# Designing a nanobody against a RelE/ParE family toxin

The target was a type II toxin-antitoxin system RelE/ParE family toxin from an unclassified Rhizobium.

Target sequence: MAELVFTNRAKRDLRRMWQTIARHNNTAADGLYQRMMAKLQRASAYPFIGPARPEIAERARVIVEGNYIAIYEPTNTGILVVGIVDGRRDPETW

Starting nanobody, numbered sequentially along the chain: DVQLQESGGGLVQAGGSLRLSCAASGSIDDFIIMGWWRQAPGKEREFVARIADGRYTRLADSVKGRFTISIDSAENTLALQMNRLKPEDTAVYYCFAFDSRTYWGQGTQVTVSS

All structures and binding effects described here were predicted by computation, not measured in a laboratory.

## CDR3 and the target loop around E55

The first variant carried F96H in the binder's CDR3 and was predicted to bind more tightly than the starting design. F96 had only grazed target I56, whereas H96 rested against it and formed a hydrogen bond to the backbone of target E55. Histidine offers a flat ring with polar nitrogens, which probably suited a loop with backbone groups available for pairing. This variant became the incumbent, the design on which further mutations were made.

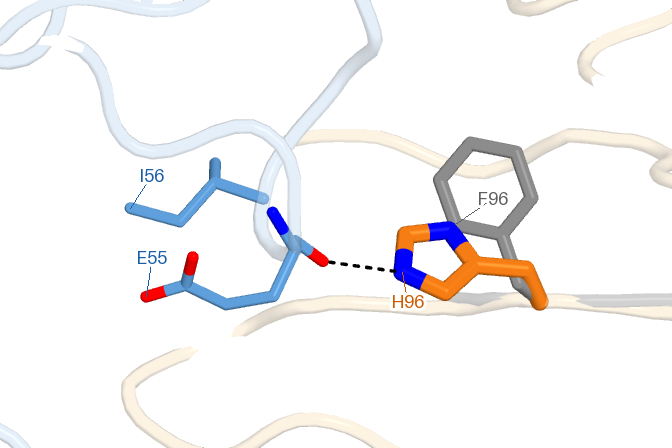
F96H beside target E55 and I56, with the old side chain in gray, the new one in orange and target residues in blue. In every panel, a dashed line is a polar contact in that particular model; only those that persist from model to model count as bonds in the text.

## CDR1 and the helix bearing target R9

D29E, in CDR1, left predicted binding about the same and was not kept. Both acids made only glancing contact with target R9, so the longer reach of glutamate produced no salt bridge.

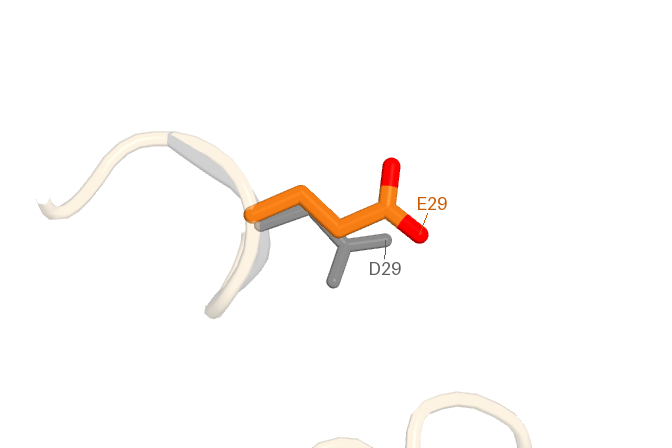
D29E, with no target residue near enough to be drawn.

With F31Y, also in CDR1, the nanobody was predicted to bind about as tightly as the incumbent. Either ring merely brushed target R9, and the added hydroxyl apparently found no useful partner. F31 stayed.

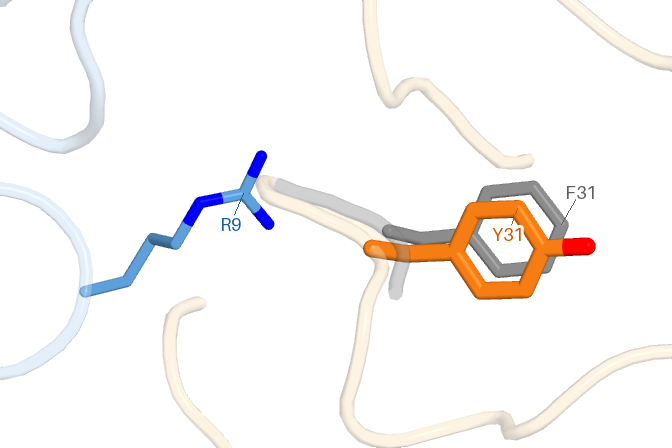
F31Y beside target R9.

The neighboring mutation D30W was predicted to make the nanobody bind more tightly. Position 30 hydrogen-bonded to target R9 through its backbone both before and after, while binder D99 gained a salt bridge to that arginine. Tryptophan may have altered how the loops settled, but it made no new contact of its own, so the cause remained uncertain. D30W joined F96H in the incumbent.

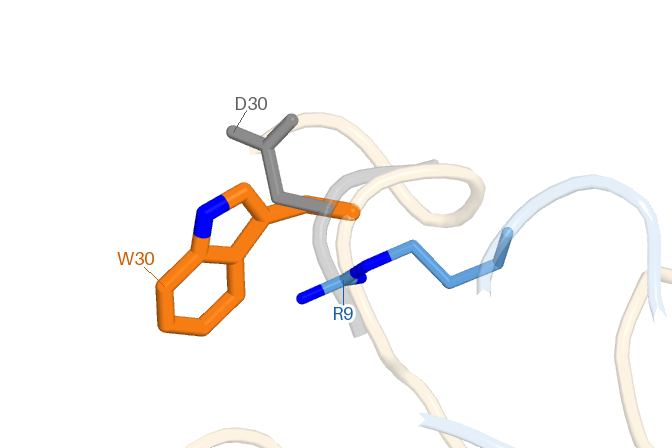
D30W beside target R9.

## The target's strands and flanking loops

S100R, in CDR3, made no appreciable difference to predicted binding. The backbone hydrogen bond from S100 to target T93 gave way to arginine packing against target V85 and D90. The exchange appeared to be even, and serine was retained.

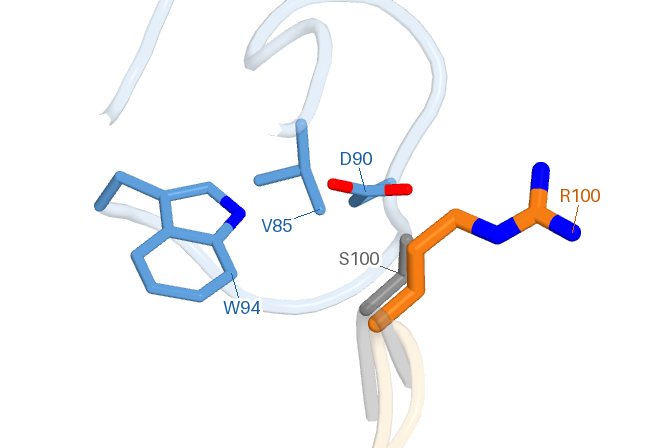
S100R with target V85, D90 and W94.

The CDR1 variant I33W was predicted to bind far more weakly and was discarded. I33 had sat against target A57 and V82. Tryptophan reached those residues as well as target I56, A60 and I71, but binder A52 lost its contact with V82. The bulky indole probably crowded a site suited to a small side chain: touching more of the target did not mean fitting it better.

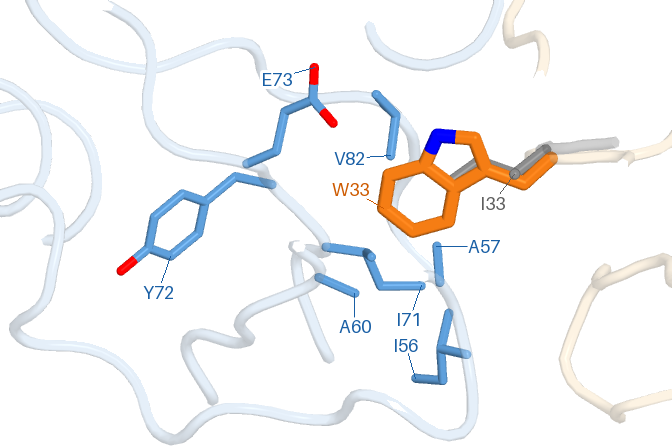
I33W among target I56, A57, A60, I71, Y72, E73 and V82.

Y56H, in CDR2, gave a nanobody predicted to bind more weakly, so the incumbent stood. Like tyrosine, histidine lay against target T7 and L80, although the backbone hydrogen bond from binder S100 to target T93 disappeared. S100R had given up that bond without a net penalty, so the contacts did not clearly explain this result.

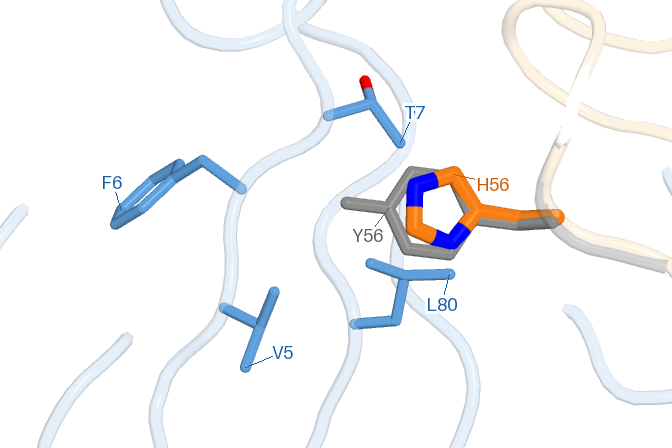
Y56H with target V5, F6, T7 and L80.

Back in CDR1, the I33V variant was predicted to bind much as the incumbent did and was not adopted. Valine preserved the contacts with target A57 and V82 despite being a carbon smaller. Taken with I33W, this suggested that the site tolerated a little less bulk more readily than much more.

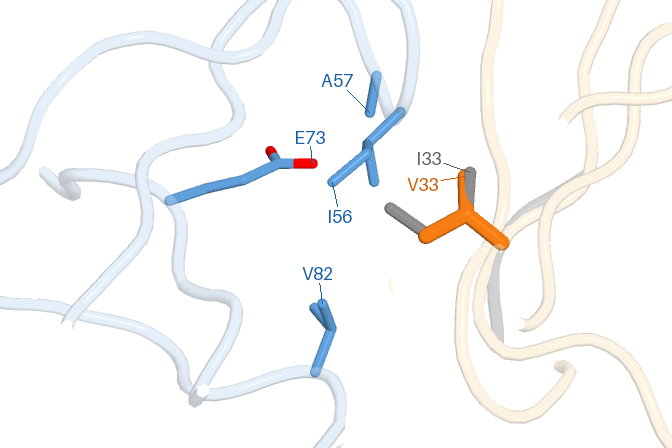
I33V with target I56, A57, E73 and V82.

H96F restored the original CDR3 residue, and the variant was predicted to bind far more weakly. Phenylalanine could not make the hydrogen bond to the backbone of target E55 and only skimmed I56. The reversal supported the value of a polar ring here, now in the presence of W30, and H96 remained.

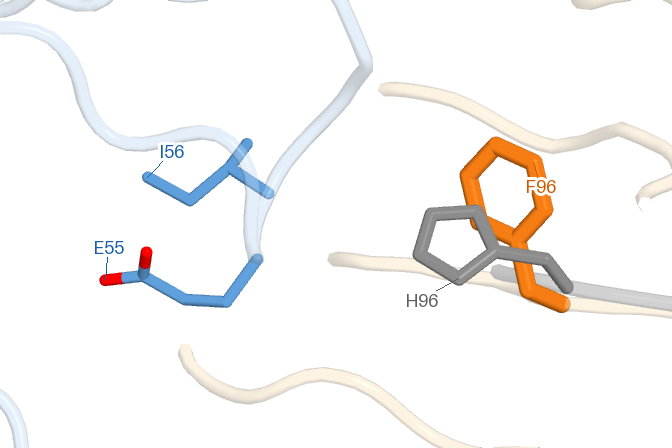
H96F beside target E55 and I56.

## Around target R9 and the adjoining strands

The CDR3 variant D99N was predicted to bind more tightly. D99 had formed a salt bridge with target R9, whereas the neutral asparagine made only light contact with R9 and V85. Meanwhile, binder F31 gained a backbone hydrogen bond to R9, and binder D53 came to rest against it. Releasing the arginine may have let it settle better between CDR1 and CDR2. D99N was carried forward with D30W and F96H.

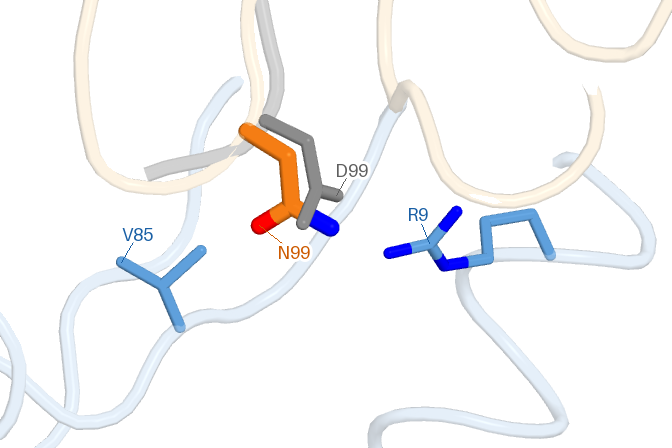
D99N with target R9 and V85.

Predicted binding was essentially unchanged by Y56E in CDR2, and tyrosine stayed. Glutamate kept only a trace of the ring's packing against target T7 and L80, which implied that this packing contributed little in the current incumbent.

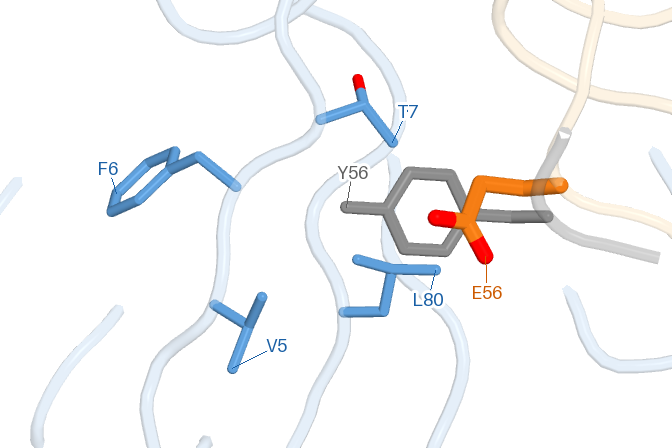
Y56E with target V5, F6, T7 and L80.

When I32L was introduced in CDR1, the nanobody was predicted to bind more weakly. I32 had fitted against the target strand at V82 and G83. Leucine leaned on target R9 instead, and binder F31 lost its backbone hydrogen bond to that residue. Because these side chains differ in branching but not in size, shape probably governed the fit to the strand. I32 was retained.

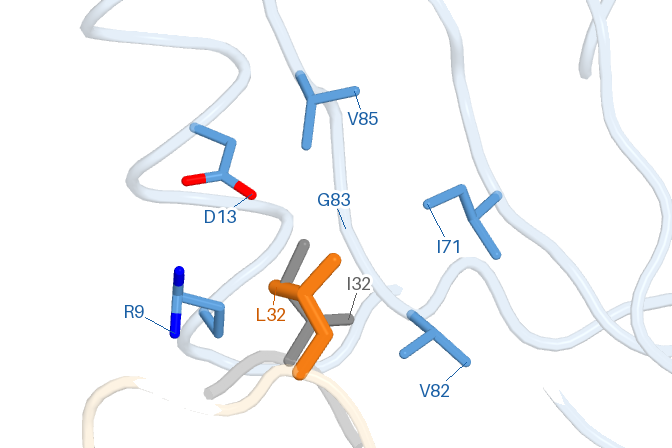
I32L among target R9, D13, I71, V82, G83 and V85.

The CDR2 variant Y56N was level with the incumbent in predicted binding and was set aside. Asparagine lost contact with target T7 and scarcely reached L80. As with glutamate, the aromatic ring seemed dispensable, which left the histidine penalty, seen before D99N, unexplained.

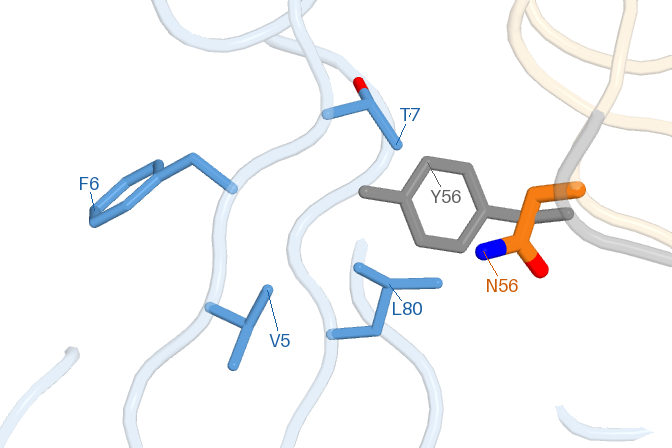
Y56N with target V5, F6, T7 and L80.

## CDR3 and the target's C-terminal region

S100Y, in CDR3, had no clear effect on predicted binding. Tyrosine kept the backbone hydrogen bond to target T93, lay against V85, D86 and R89, and hydrogen-bonded to the backbone of D86. Elsewhere, binder R50 gained packing against target E73, while binder F31 lost its bond to target R9. Gains and losses may have canceled, and the incumbent kept S100.

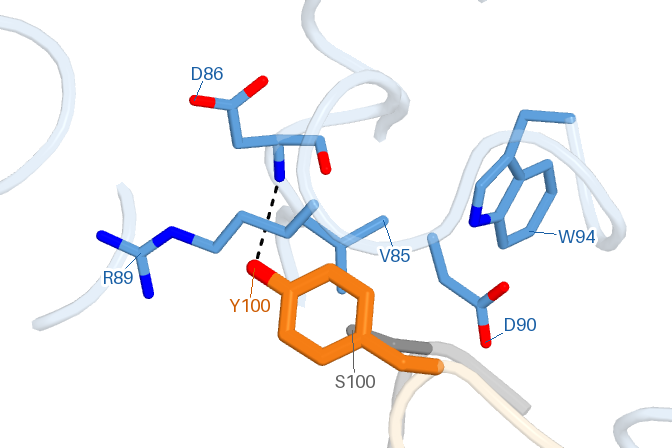
S100Y with target V85, D86, R89, D90 and W94.

## The target helix from N8 to R12

The CDR1 variant F31D was predicted to bind far more weakly and was rejected. F31 had hydrogen-bonded to target R9 through its backbone, but the variant could not be placed reliably on the target, so its contacts were unknown. An acid might seem suited to a helix bearing arginines. Since tyrosine had been tolerated, however, an aromatic ring may have been needed to support the shape of CDR1.

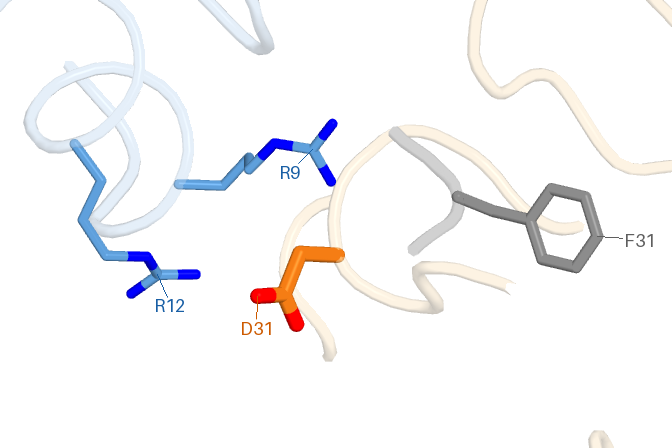
F31D, overlaid on the incumbent's pose, with target R9 and R12.

R55E reversed a charge in CDR2 and left predicted binding about where it was. R55 had been at the fringe of target N8, and glutamate made no lasting target contact. Binder R50 and S100 gained packing against target E73 and D90, respectively, while binder F31 lost its bond to target R9. Charge at this peripheral position seemed to matter little, and R55 stayed.

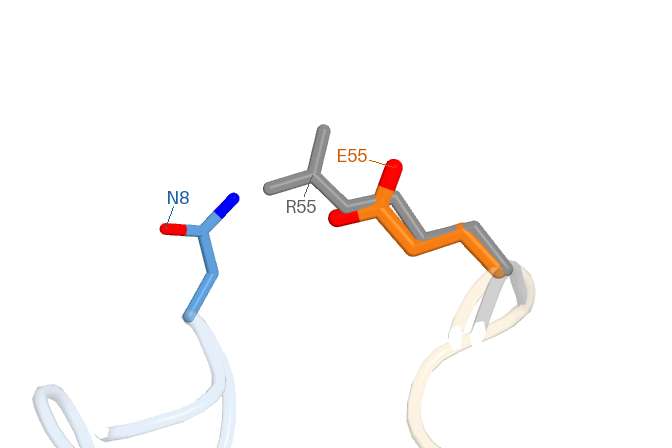
R55E beside target N8.

## The target loop from E55 to A57

With T102D in CDR3, the nanobody was predicted to bind more weakly. T102 had hydrogen-bonded to the backbone of target E55, whereas aspartate only grazed E55 and I56. Binder H96 also lost its bond to E55, and binder R50 replaced I33 against target A57. Aspartate lacks threonine's hydroxyl donor and brings negative charge toward a glutamate, either of which could have unsettled this region. The mutation was not kept.

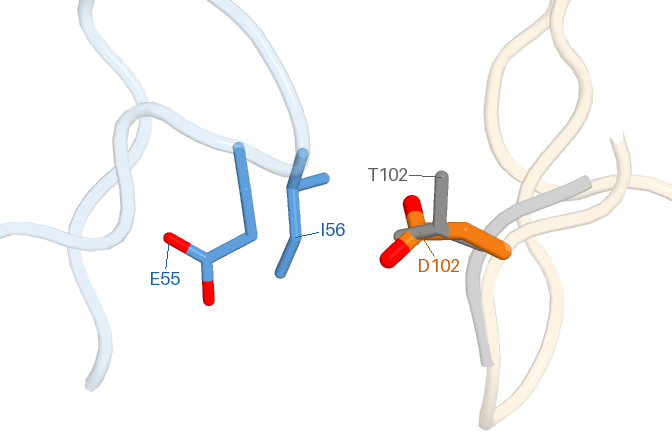
T102D beside target E55 and I56.

## The complete interface

The best design combined D30W, F96H and D99N. It was predicted to bind far more tightly than the starting nanobody, and its interface was modeled with moderate confidence.

Final sequence: DVQLQESGGGLVQAGGSLRLSCAASGSIDWFIIMGWWRQAPGKEREFVARIADGRYTRLADSVKGRFTISIDSAENTLALQMNRLKPEDTAVYYCHAFNSRTYWGQGTQVTVSS

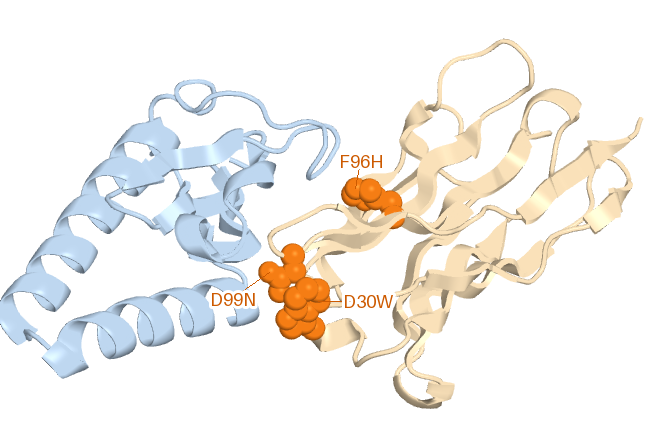
The final complex, with the target in pale blue, the binder in pale orange and the side chains changed by D30W, F96H and D99N as orange spheres.

The predictions favored compact, β-branched hydrophobic side chains against the target's strands: isoleucine at binder position 32 for V82 and G83, and isoleucine or valine at 33 for V82 and nearby A57. They also favored hydrogen-bond donors, H96 and T102, facing the backbone of target E55. Around target R9, the preferred arrangement used the backbone of binder residues 29 to 31, with tryptophan at 30, an aromatic ring at 31 and neutral asparagine at 99.

Other modeled contacts were never tested by mutation. Binder R50, R58 and R101 formed salt bridges with target E73, E58 and D90, respectively. Binder F98 nestled against target I56, I71 and W94, and binder D53 hydrogen-bonded to the backbone of target N8 and R9.

Binder positions 29, 55 and 100 accepted the mutations tried without benefit, and position 56 accepted glutamate or asparagine but not histidine. Above all, the predictions favored avoiding a bulky ring at 33, altered branching at 32, aspartate at 31 or 102, and a nonpolar ring at 96.